Student: An arginine on a loop of the target lies where the antibody's heavy and light chains meet. What surrounds it?

Tutor: Mostly strands, with a helix alongside. The target is a bacterial HPr family phosphocarrier protein. Every structure and binding effect here is a model's prediction, presumably a sensible guess but never a measurement.

Student: The target sequence is MKTYMLDLNSIDRVKGFVSAIEKFDGYFDIATGRYVVDAKSIMGIFSMDLNRKIEFRILETNAQISEVEAAIAPYLA

The starting antibody Fv is VH: QVQLQESGPGLVKPSETLSVTCTVSGGSISERYTSWGWIRQPPGKGLEWIGSIYSARLTKYNPSLKSRVTISVDTSKNQFSLKLSSVTAADTAVYYCAREPFLPINPFLYEPLNVPDHWGQGTLVTVSS VL: DIQMTQSPSTLSASVGDSVTITCRASQSIDDYLAWYQQKPGKAPKLLIYKASTLQSGVPSRFSGSGSGTEFTLTISSLQPDDFATYYCQQDYTDNYTFGQGTKLEIK

The predicted pose of the binder on its target:
């Protein structure tokens, strides 16, 4: 499945990203270093080191991939 | 409780493709925060990781085998399969499938450990010239 | 690749003894090390992960220690059921690797 690099180095970017991805059904992950969280979990995201590069992964969705890509485009690194 | 069972042909001719399938019961191969791996052991020898698949989507392969190995899934049968091309006698081994669960750090955060905690019984595949 | 080297290759001991198996990594792997027991004709069984954490259902006579490059598995009060081959495994990288094994023979 597709993976993307994100820049989530501010509270506003985290909030905006979670808000954008919450509208899609499916499984989405964020990973940095050795840790993985649900991309829809704002508490999980704030548990990570957001100064590192962050990988977003689409694991499963019935949404069009292009719509997910458009929604996350503002948050790409 | 999760159970894994390997099945395969037992005998493969040199230069052909080795194929083994793992059937998972008591859990889903698409389950979040778990990887599923292939490990092999030549008779009387040690263990070698071949590759793993995360959530039926993301594959990782041993660099020494990457050019010859493919791991695929059939989510409808709850199975994942190993294909190894261009085999030689060196590929004769017992092939194991295994579960590699992530370690929960807290309710939100997981750490991949890459540690097989449940193994199938193994299936011997012999490459006979 | 991270190479894992075990010592000794073979170890003989009596029931009731305490034994120690050593595993060395070719580079620091922090505490990302697991230990397995394998009996003839069977799949490996996970004993210890994260260097010292005992897997559920494993007897407390098994213990692990170490960090960085040097690790040990200790089996205290050896039982007849402990006759097996033991492997260490690093999980510091996705390309995880195993030691060559230590065969524990009961006298």

Numbering runs sequentially along each chain, with H: for heavy, L: for light and no prefix for the target. What does H:R32->T do? This CDR-H1 arginine forms salt bridges with D29 and D38, hydrogen-bonds to the F28 backbone and rests against Y27.

Tutor: It is predicted to weaken binding, so the start remains the baseline. The threonine cannot be placed reliably, but a short, neutral side chain presumably cannot bridge those aspartates.

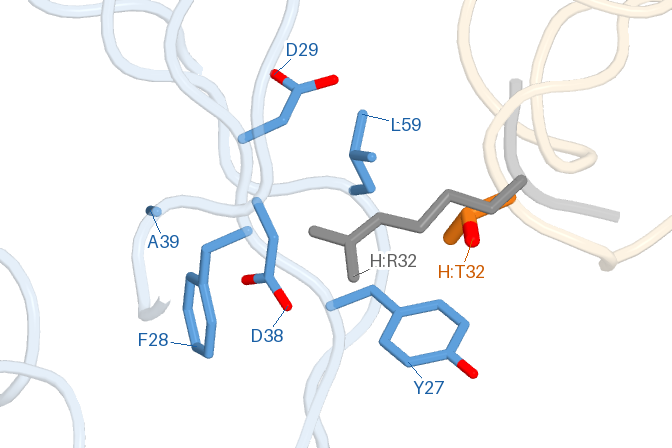
H:R32->T near Y27, F28, D29 and D38, with the old side chain gray, the new one orange and target residues blue. Here and below, any dashes link polar atoms that lie close in one sampled model; the discussion ignores those that don't recur across predictions.

Student: What about H:L109->V in CDR-H3, where leucine touches Y35 and V37?

Tutor: Computed binding goes up, and the swap enters the baseline. Valine touches the same residues, so contacts don't explain the gain; its branched shape may suit an extended backbone beside the target's strand.

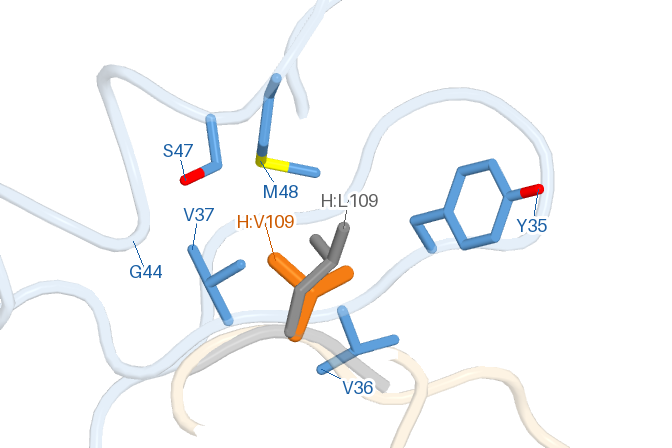
H:L109->V near Y35, V36 and V37.

Student: In CDR-H2, H:R57->D replaces an arginine that lies against L59 and hydrogen-bonds to its backbone.

Tutor: Predicted binding is about level, so arginine stays. Aspartate touches M1 and bonds to that backbone instead, perhaps an even trade.

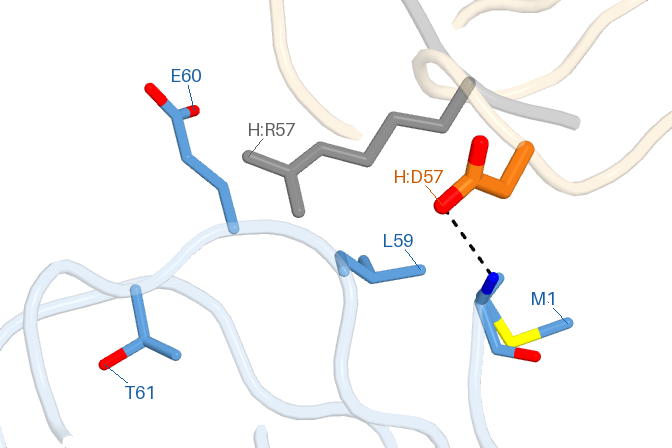
H:R57->D near M1, L59 and E60.

Student: And H:R32->Y, at the arginine bridging D29 and D38?

Tutor: It scores far below the baseline, with no dependable pose. Tyrosine offers bulk but, like threonine, no charge, which suggests this acidic patch needs a cation.

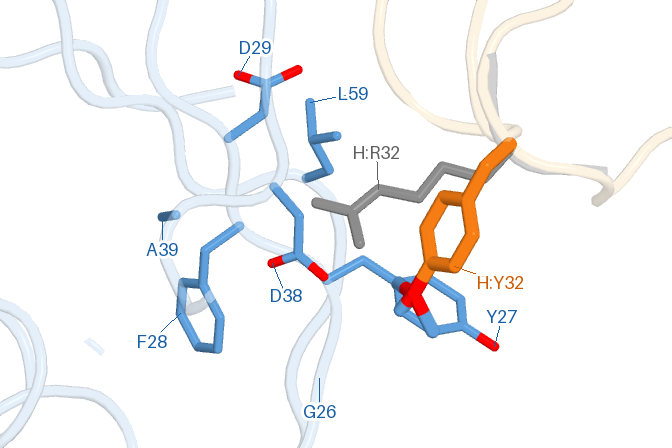
H:R32->Y near Y27, F28, D29 and D38.

Student: How does H:I105->V fare? That CDR-H3 isoleucine leans on Y35.

Tutor: Computed binding hardly moves, and isoleucine is kept. Valine still reaches Y35, so the extra carbon seems dispensable.

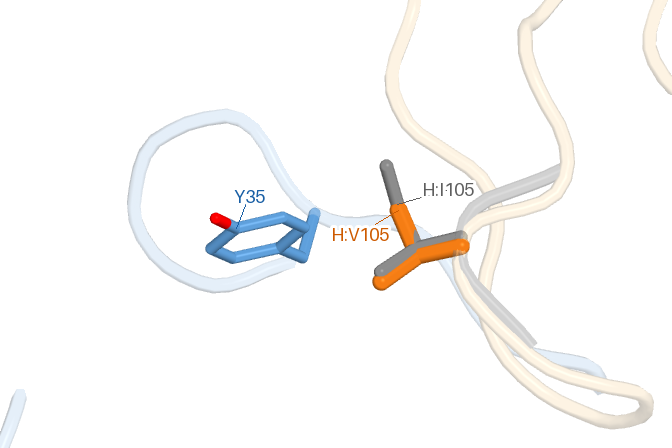
H:I105->V beside Y35.

Student: In CDR-L3, L:D91->G changes a residue that hydrogen-bonds to R34, the loop arginine, through its backbone.

Tutor: This design is predicted to bind more tightly and becomes the baseline. The backbone bond survives, while H:E111 loses its salt bridge to R34. Glycine may relieve crowding or let the loop settle, though the contacts don't establish why.

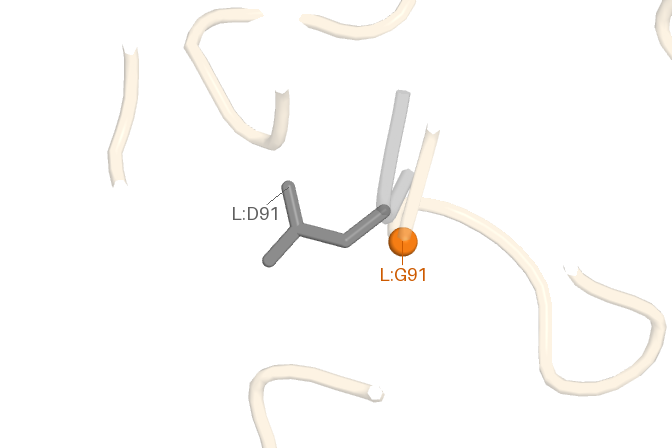
L:D91->G, with no target residue near enough to be drawn.

Student: What of L:Y32->D? The CDR-L1 tyrosine lies against R34 and hydrogen-bonds to it.

Tutor: It underperforms in silico and is dropped. Aspartate and H:E111 both form salt bridges with R34, but R34 loses the ring, its contact with H:P112 and its bond to the L:Y92 backbone. A snug fit may matter more here than charge pairing.

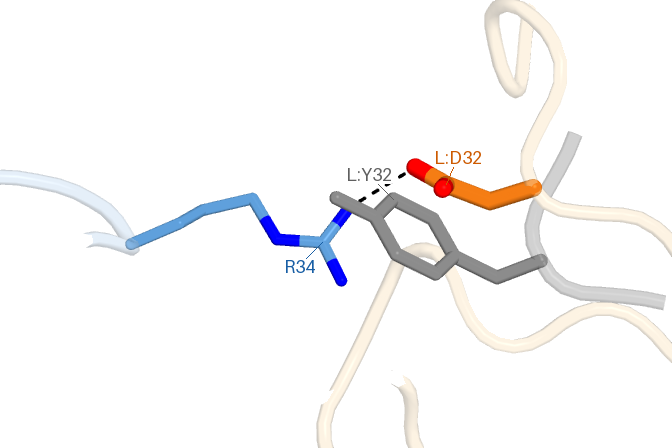
L:Y32->D beside R34.

Student: H:Y110->A alters a CDR-H3 residue whose backbone pairs with that of V36.

Tutor: Computed binding goes down, so tyrosine stays. The pairing holds, but H:Y54 loses its hydrogen bond to D29, and H:R57 loses its bond to L59 while meeting Y27 and E60. H:Y33 also picks up V37. The ring may brace the binding loops from within.

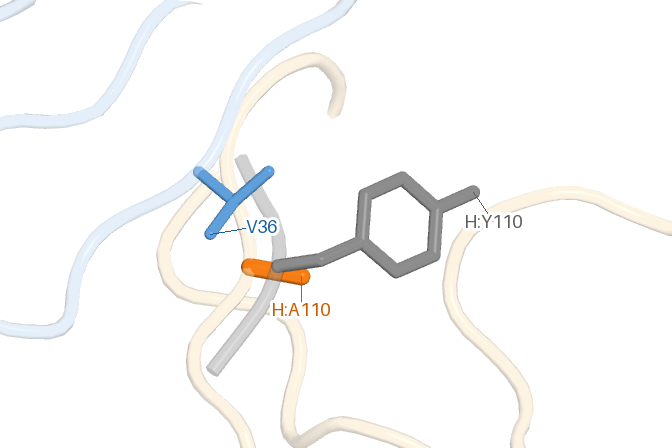
H:Y110->A beside V36.

Student: Does L:Y92->F matter? This CDR-L3 tyrosine bonds to R34 through its backbone.

Tutor: It scores alongside the baseline, which stands. The bond persists, and the hydroxyl appears unnecessary.

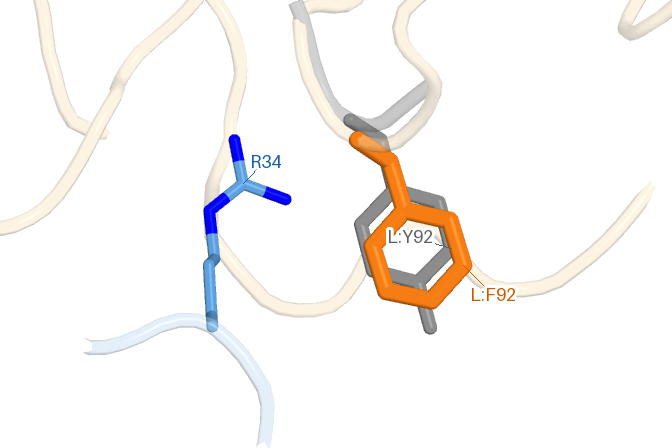
L:Y92->F beside R34.

Student: And L:Y92->I, removing the ring from that same backbone contact?

Tutor: Predicted binding is again essentially unchanged, so it isn't adopted. Isoleucine makes the same bond, as any similarly placed backbone could.

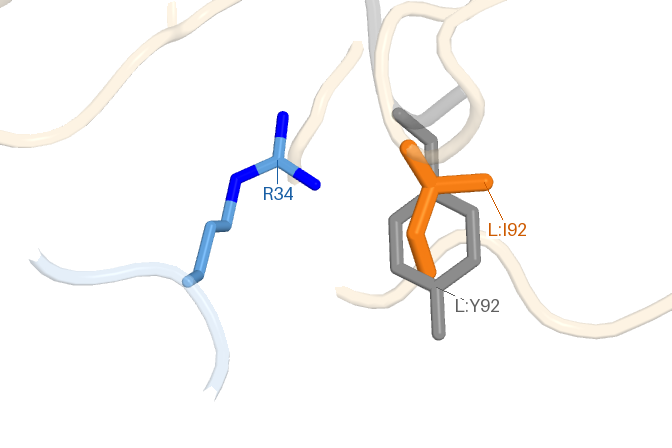
L:Y92->I beside R34.

Student: The next step is L:Y32->Q, at the tyrosine that flanks and hydrogen-bonds to R34.

Tutor: It is predicted to bind more weakly and is set aside. Glutamine keeps both kinds of contact, and the H:E111 salt bridge returns, but H:P112 again loses touch with R34. A polar side chain may cradle the arginine less well than the ring.

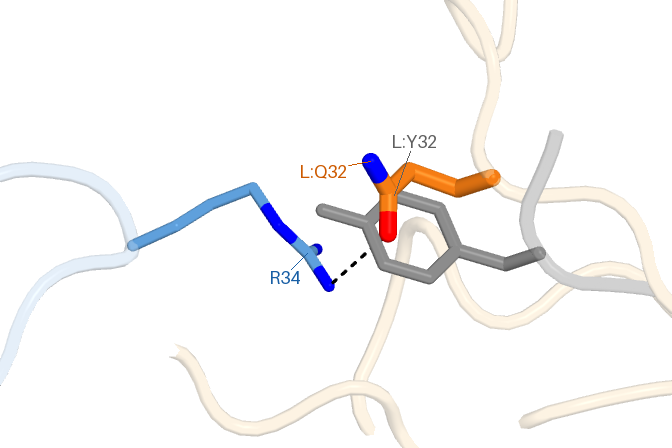
L:Y32->Q beside R34.

Student: What happens with H:P112->R? The CDR-H3 proline touches R34 and V36, and its backbone bonds to R34.

Tutor: That swap is predicted to strengthen binding and joins the baseline. Arginine keeps the R34 contacts, adds a backbone-to-backbone bond with it, and hydrogen-bonds to the G33 backbone, while H:F102 now touches V36. Proline lacks a backbone NH, so replacing it probably extends the pairing, apparently outweighing repulsion from the target's nearby R57.

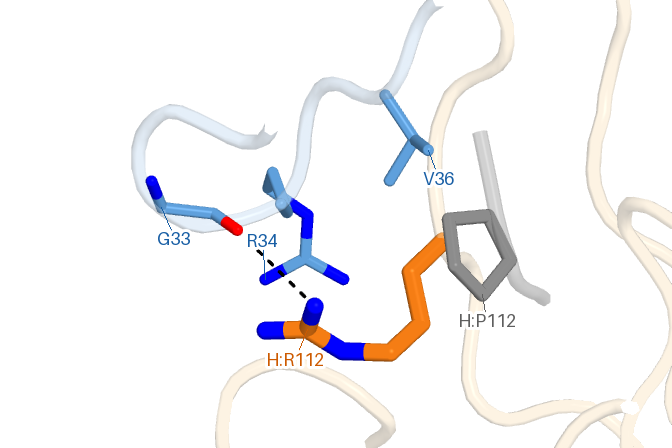
H:P112->R near G33, R34 and V36.

Student: How about L:Y92->E, putting an acid where the backbone holds R34?

Tutor: Computed binding stays about the same, and tyrosine remains. Glutamate keeps the backbone bond and adds a salt bridge to R34, whose benefit may be cancelled by the cost of shedding water.

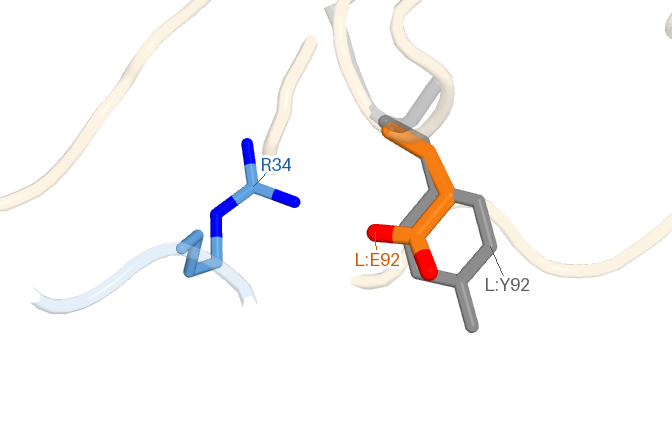
L:Y92->E beside R34.

Student: And L:Y32->M, in place of the ring and hydroxyl that meet R34?

Tutor: It performs comparably in silico, leaving the baseline as it is. Methionine still lies against R34, without a hydrogen bond. R34 also loses its side-chain bonds to the backbones of H:R112, L:G91 and L:Y92, regains H:E111 and sits near the positive L:K50. Nonpolar bulk may be what aspartate and glutamine lack, though they were compared with an earlier baseline.

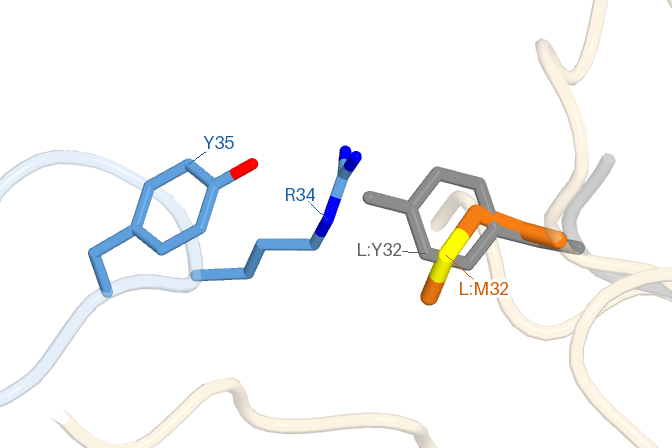
L:Y32->M near R34 and Y35.

Student: What does H:Y33->D do? This CDR-H1 tyrosine rests on V36 and hydrogen-bonds to the D38 backbone.

Tutor: Computed binding falls sharply, and the swap is rejected. Aspartate makes no lasting contact. Although H:E111 regains R34, H:R32 loses its bridge to D29 and H:F102 leaves V36. A short acid probably both uncovers the valine and repels the target's aspartates.

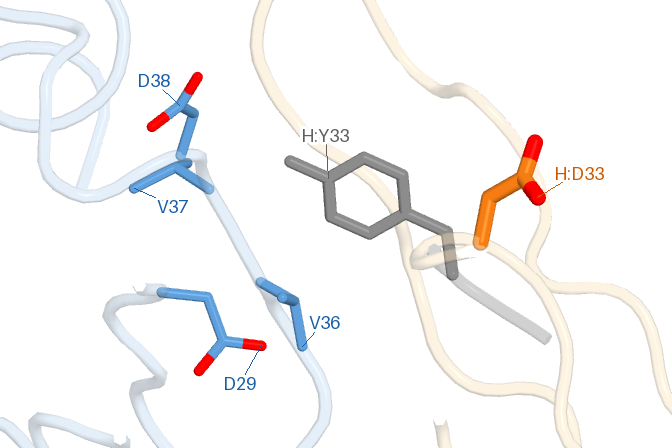
H:Y33->D near D29, V36, V37 and D38.

Student: Which design comes out best overall?

Tutor: The one carrying H:L109->V/H:P112->R/L:D91->G. It scores far above the start in predicted binding, with a confidently modelled interface.

Its sequence is VH: QVQLQESGPGLVKPSETLSVTCTVSGGSISERYTSWGWIRQPPGKGLEWIGSIYSARLTKYNPSLKSRVTISVDTSKNQFSLKLSSVTAADTAVYYCAREPFLPINPFVYERLNVPDHWGQGTLVTVSS VL: DIQMTQSPSTLSASVGDSVTITCRASQSIDDYLAWYQQKPGKAPKLLIYKASTLQSGVPSRFSGSGSGTEFTLTISSLQPDDFATYYCQQGYTDNYTFGQGTKLEIK

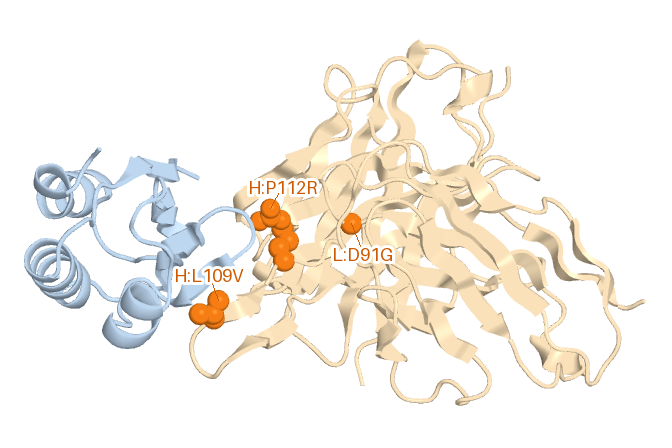
The final complex, with the target pale blue, the binder pale orange and side chains that differ from the start as orange spheres.

Student: So what does this target want from a binder?

Tutor: The predictions favor arginine at H:32 for D29 and D38, with tyrosine at H:33 covering V36. Along the G33 to V37 stretch, they favor backbone pairing from tyrosine at H:110 and arginine at H:112, with a compact valine at H:109. Around R34, they favor tyrosine or methionine at L:32 and glycine at L:91, while L:92, H:57 and H:105 tolerate the swaps tried. They argue against removing the charge at H:32, putting an acid at H:33, stripping the ring from H:110 or placing a smaller polar residue at L:32. Extra salt bridges to R34 bring no dependable gain in computed binding.